The starting design is a nanobody of 117 residues, modelled against a helix-turn-helix domain protein from Oxalobacteraceae. It sits across one target helix and the loop that follows, reaching toward a second helix.

Target sequence: MRSIGEILKEERLRLAMNQDDFAAVGGLKRRAQTLYEQNERSPDAVYLRALAAIGVDVQYILTGEQAASALTQFEKDLLAGYRNLDQRGKAGVLGMINGMNAEPGDMQHHFIKQPVSGRTNSR

Starting nanobody: QVQLVESGGGLVQPGGSLRLSCAASRSLSSMALVGWYRQAPGKERESVASHNKNGFINYADSVKGRFTISRDNAKNTVYLQMNSLKPEDTAVYYCTTIDSYKGRRSWGQGTQVTVSS

This is the structural model for those sequences.
Amino acid sequence: MRSIGEILKEERLRLAMNQDDFAAVGGLKRRAQTLYEQNERSPDAVYLRALAAIGVDVQYILTGEQAASALTQFEKDLLAGYRNLDQRGKAGVLGMINGMNAEPGDMQHHFIKQPVSGRTNSR
Amino acid sequence: QVQLVESGGGLVQPGGSLRLSCAASRSLSSMALVGWYRQAPGKERESVASHNKNGFINYADSVKGRFTISRDNAKNTVYLQMNSLKPEDTAVYYCTTIDSYKGRRSWGQGTQVTVSS
């Protein structure tokens, strides 16, 4: 399995960021970033939460496995559209889905039953 | 993507103070990082101060204790308060942001700060 430091560097380069800028987003100086990427120190949760805000895949860093790797393009478009809706719009979409999946005569709080992907491979 | 306009530079004596301002064309509260860089004659551009979205602040060692970065989200403006200025602080100061979309950096055009005895 690839190391945390290796994946962290990969994610930084994917975002086209140097170590100074990446560390600054995480609330740290460049030296700390260098040590993380060399596996000399482990990143803490506060640093990782800050990096998640710019699209760093923290699950990938911690587990070696990327989230949601099996989504179709339609599913990606659906999620992007849903996320762009206001609260009322989101409720409307969920209401339609729940209504289409509900048994006759049952109008209460049905959530969409989604297939649970198989057990994720822990490191 | 974001336009940044610096102001507040000028000529000041050693030991003096200046306050730099940077007005942004987009919301600063959503930026991953907002900060200040400087470039002295014949030197590379260097980080001076930065403020990330989670509230962490970094300063260059050479300015720590003398400079303070702050921001006013209502005015969409970031500030650099520079106290106890030294001739070594003479540089063009650039406002900069890193956005939350692929970490893209934007720069202002810079403002000159000159500290001379």

All structures and binding effects described here are computed, not measured. Residues are numbered sequentially, without an antibody scheme.

In the binder's CDR1, A32 rests on target V25, and L33 on target A24 and V25. In CDR2, N52 hydrogen-bonds to the backbone of target V25, while N54 and F56 lie against target A50 and G27, respectively. In CDR3, I98 contacts target D21 and V25, and R105 forms a salt bridge with that same D21. Framework D61 pairs with target K29.

The first variant carries Y101->G, removing a CDR3 tyrosine that has no stable contact with the target. The mutation seems to enhance predicted affinity greatly, and it is carried forward. The G101 backbone now hydrogen-bonds to the backbones of target A53 and G55. Elsewhere, binder L33 and Y37 settle against target D21, and Y37 hydrogen-bonds to target N18, while binder A32 and I98 lose contacts. Glycine, small and flexible, probably lets the loop approach the end of the second helix.

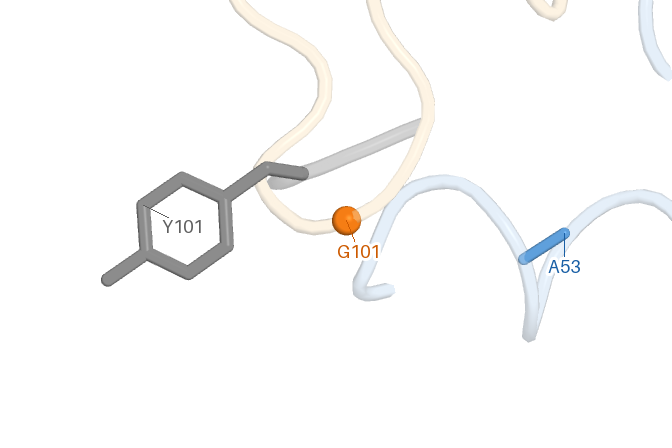
Y101->G near target A53, with the old binder laid onto the new pose (old side chain gray, new residue orange, target residues blue). The close-ups each come from a single predicted structure, whose polar contacts are dashed; some don't hold up in repeat predictions, and the text doesn't count them.

N58->D alters a CDR2 asparagine that hydrogen-bonds to target K29 and the backbone of target L28. Relative to the best design so far, the variant is predicted to be an equivalent binder, and N58 stays. The aspartate forms a salt bridge with K29, apparently an even trade for the hydrogen bonds.

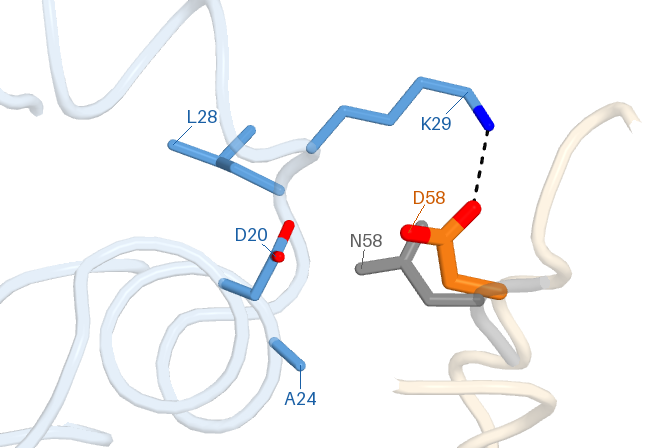
N58->D beside target D20, A24, L28 and K29.

G101->L puts a branched side chain where glycine bonds to target A53 and G55. The binder ends up binding far worse in the prediction, so glycine remains. Leucine only grazes target I54, and the backbone bonds disappear along with the contacts of binder Y37. A side chain here seems to obstruct the close approach.

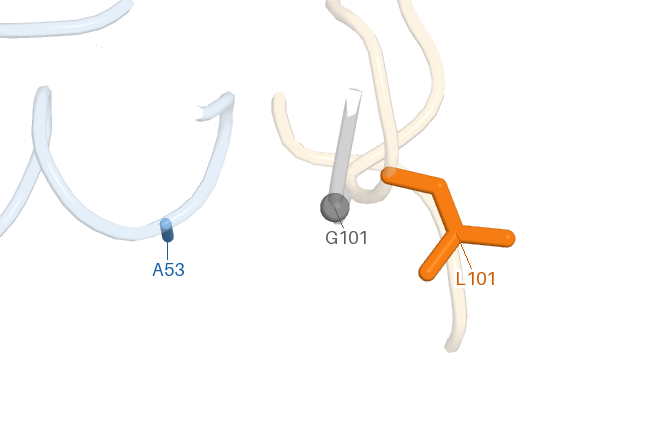
G101->L beside target A53.

R105->N replaces the arginine paired with target D21 by a shorter, neutral residue. This appears to diminish predicted affinity and is set aside. Asparagine still hydrogen-bonds to D21, but the salt bridge is gone, as are the backbone bonds from binder G101 to target G55 and from binder G103 to target I54. The charge may help hold the whole loop in place.

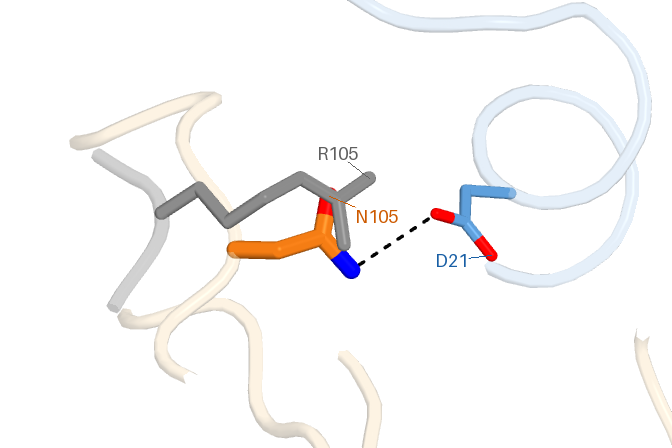
R105->N beside target D21.

N58->S shortens the side chain that bonds to target L28 and K29. The variant is expected to bind about as well as the best design so far, which stays unchanged. Serine makes no lasting target contact, suggesting that these bonds add little, perhaps because water satisfies the same groups equally well.

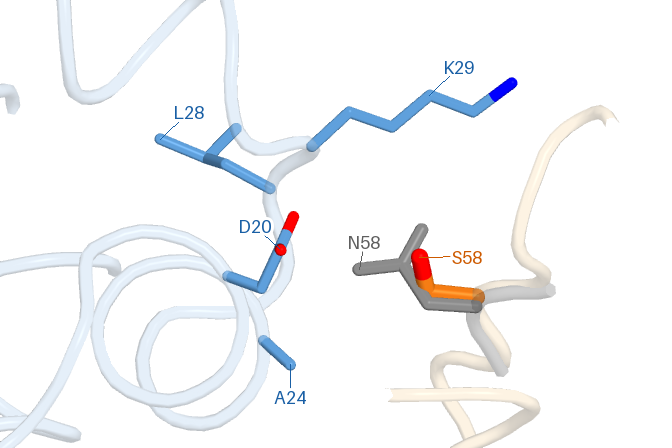
N58->S beside target D20, A24, L28 and K29.

R105->K exchanges the arginine facing target D21 for another positive residue. With this mutation, the modelled binder ends up binding better, and lysine is carried forward. The salt bridge persists, and binder I98 regains contact with D21. That contact also returned with asparagine, so it cannot explain the gain alone. Lysine may supply the needed charge in a more easily accommodated shape.

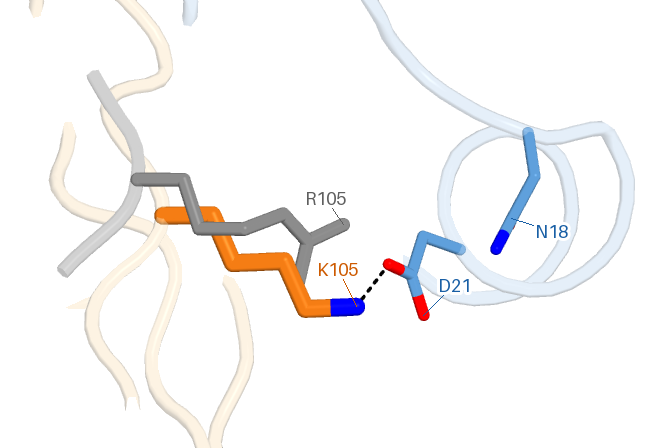
R105->K beside target N18 and D21.

D99->E lengthens an acidic CDR3 residue that only brushes target I54. The mutation seems to lower computed affinity and is dropped. Glutamate touches I54 just as lightly, but binder G101 loses its backbone bond to target G55. A residue with little contact of its own may thus matter by shaping the loop.

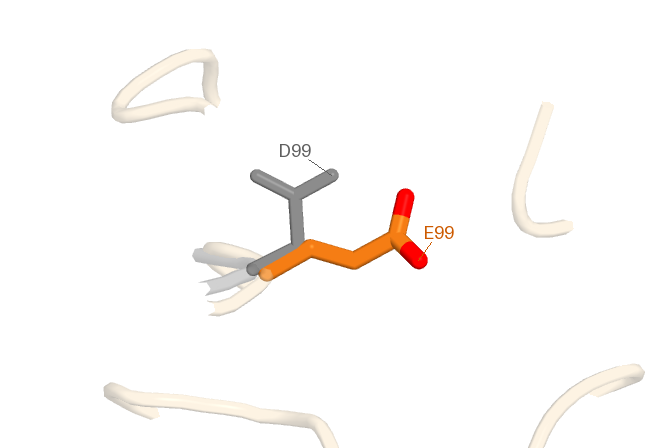
D99->E in the binder's CDR3.

Y59->F removes the hydroxyl from a CDR2 tyrosine in marginal contact with target K29. Compared with the best design so far, this gives a binder of similar predicted strength, and Y59 stays. Phenylalanine has no consistent target contact, so the hydroxyl probably contributes little.

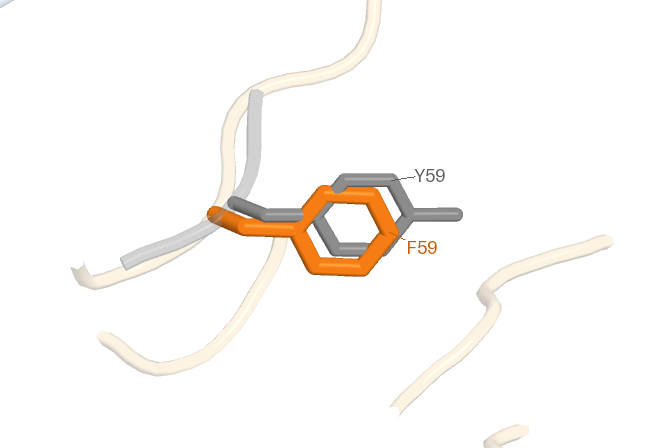
Y59->F in the binder's CDR2.

G101->Y restores the original tyrosine, now alongside K105, in place of the glycine bonded to target A53 and G55. Predicted binding ends up far worse, and glycine is retained. Tyrosine merely skims target I54, the backbone bonds vanish, and binder A32 returns to target V25. Like leucine, it seems too bulky to let the backbones meet.

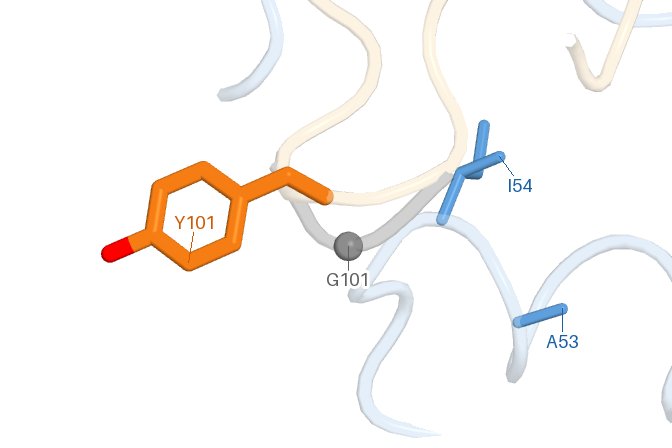
G101->Y beside target A53 and I54.

L33->F enlarges the CDR1 leucine seated on target D21, A24 and V25. The mutation is predicted to diminish affinity sharply and is discarded. The variant cannot be placed reliably on the target, so its contacts are unknown. A rigid ring may simply not fit against this helix.

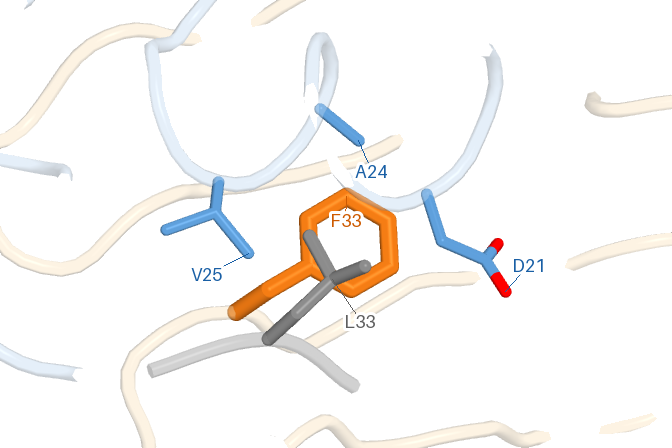
L33->F with target D21, A24 and V25.

N52->F replaces the asparagine that hydrogen-bonds to the backbones of target A24 and V25 while resting against V25. Relative to the best design so far, the variant is a far poorer binder in the prediction, and N52 stays. No trustworthy pose emerges. The likely difficulty is that phenylalanine needs more room and cannot make the amide's hydrogen bonds.

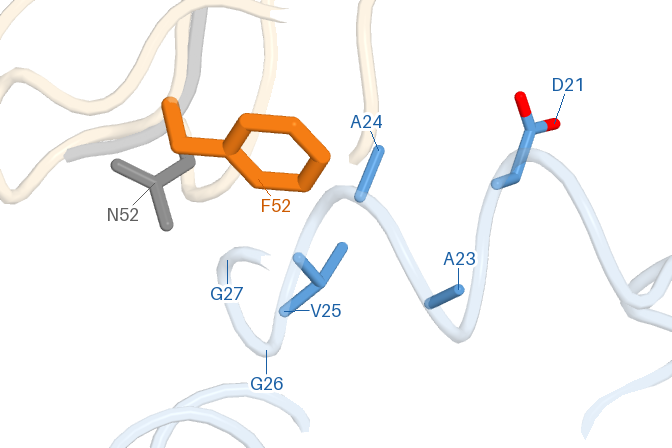
N52->F laid onto the earlier design's pose, with target D21, A23, A24, V25, G26 and G27.

L33->H puts a polar ring where leucine meets target D21, A24 and V25. Here the binder is computed to bind far worse, so leucine remains. Histidine keeps only the V25 contact. The small nonpolar patch of alanine and valine probably suits an aliphatic side chain better than either ring.

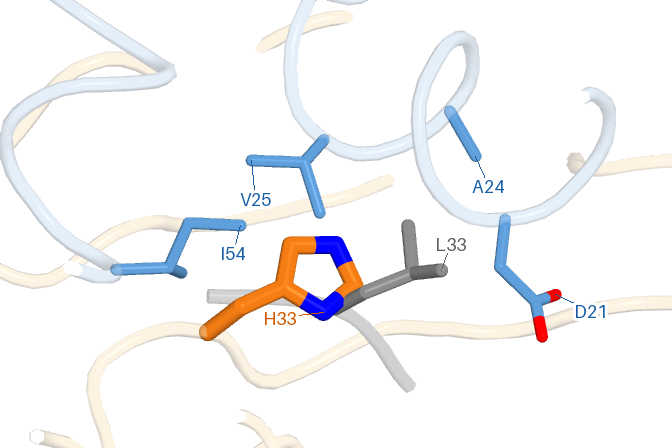
L33->H beside target D21, A24, V25 and I54.

F56->N swaps the aromatic ring lying on target G27 for a small amide. This seems to leave predicted affinity intact, and F56 is kept. Asparagine still lies against G27, although binder L33 loses touch with target D21. The ring itself appears dispensable.

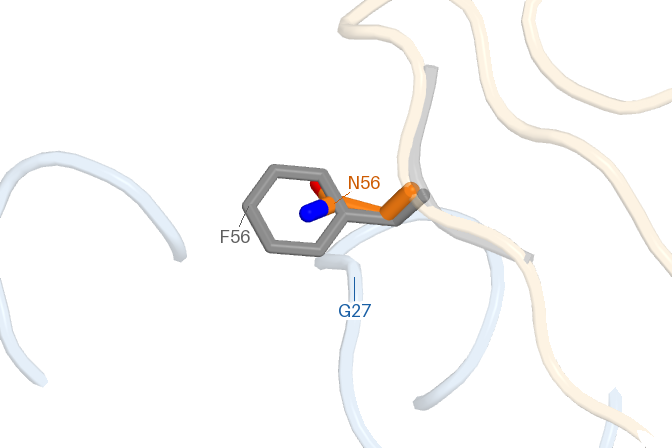
F56->N beside target G27.

S100->L changes a CDR3 serine that lightly touches target A53 and I54. Against the best design so far, the variant is predicted to be a better binder, and the mutation is carried forward. Leucine nestles against A53, plausibly burying nonpolar surface right beside the backbone bonds of binder G101.

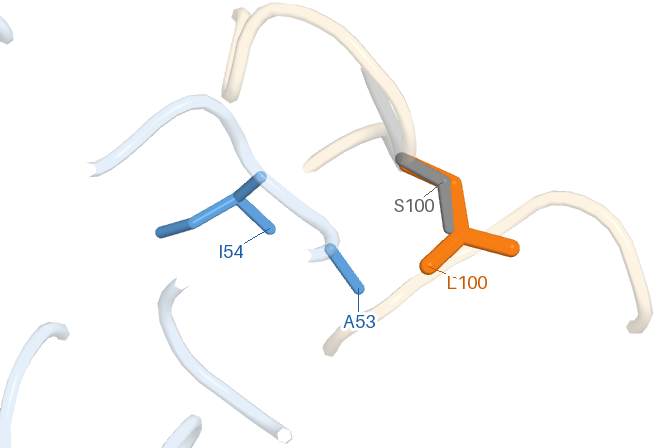
S100->L beside target A53 and I54.

I98->T makes the residue resting on target D21 smaller and more polar. Modelled binding ends up worse, and isoleucine stays. Threonine has only glancing contact with target M17 and I54, so it probably fills this space less completely.

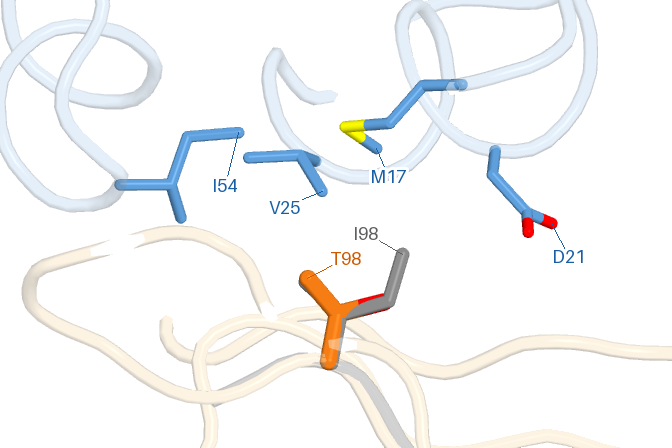
I98->T beside target M17, D21, V25 and I54.

L33->F is now made with L100 present, again replacing the leucine on target D21, A24 and V25. It seems to reduce predicted affinity greatly and is not kept. This time a pose is available: the ring touches A24 and V25 but not D21. Binder Y37 loses its hold on target N18 and D21, and binder S47 leaves target D20, while binder A32, N52 and F56 gain contacts. The ring may tilt the framework away from the helix.

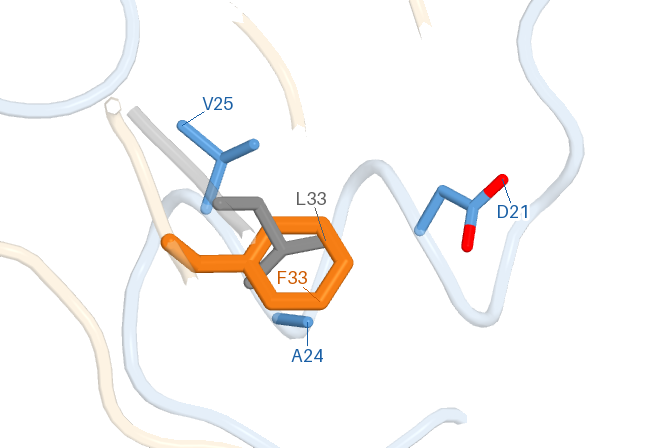
L33->F beside target D21, A24 and V25.

N52->D places a negative charge, with little change in shape, on the residue bonded to the backbones of target A24 and V25. The variant is expected to be a far poorer binder than the best design so far and is discarded. It has no dependable pose to explain the loss. Aspartate, like phenylalanine, lacks the amide's hydrogen-bond donor, and it may also repel backbone carbonyls.

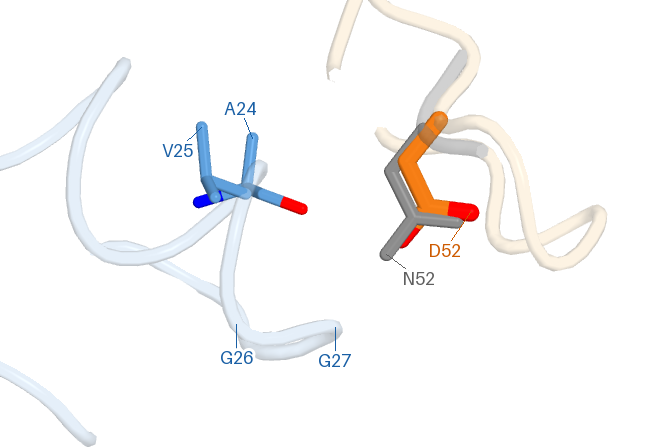
N52->D laid onto the earlier design's pose, with target A24, V25, G26 and G27.

The best design overall combines Y101->G, R105->K and S100->L. Its interface is modelled with confidence, and it is predicted to bind far better than the starting nanobody.

Final nanobody: QVQLVESGGGLVQPGGSLRLSCAASRSLSSMALVGWYRQAPGKERESVASHNKNGFINYADSVKGRFTISRDNAKNTVYLQMNSLKPEDTAVYYCTTIDLGKGRKSWGQGTQVTVSS

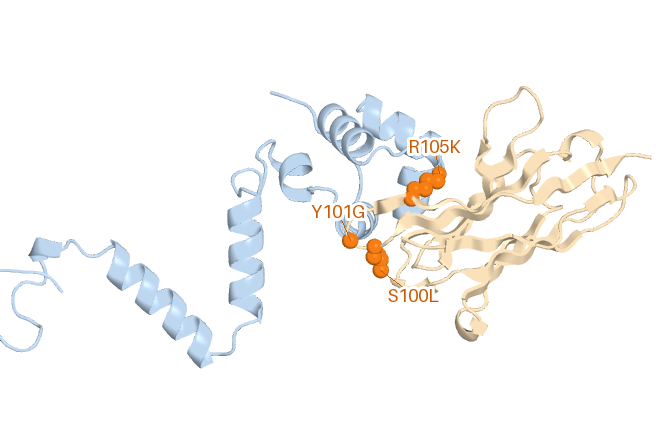
The final complex, with the target pale blue, the binder pale orange and the side chains that differ from the start as orange spheres.

Against this target, the predictions favor a binder that grips two neighbouring features. On the helix bearing target D21, A24 and V25, they favor an aliphatic leucine at binder position 33, a hydrogen-bond-donating asparagine at 52, a substantial hydrophobic residue at 98 and a positive charge at 105, with lysine ahead of arginine. Framework Y37 and S47 also contact this region, though neither was varied. At target A53 to G55, the predictions favor backbone pairing through binder G101 and G103, supported by a nonpolar leucine at 100 and by aspartate rather than glutamate at 99.

Binder positions 56, 58 and 59 tolerate the mutations tried, but even a new salt bridge to target K29 brings no predicted gain. The changes to avoid are rings at 33, loss of the amide at 52, a smaller polar residue at 98, bulk at 101 and loss of charge at 105.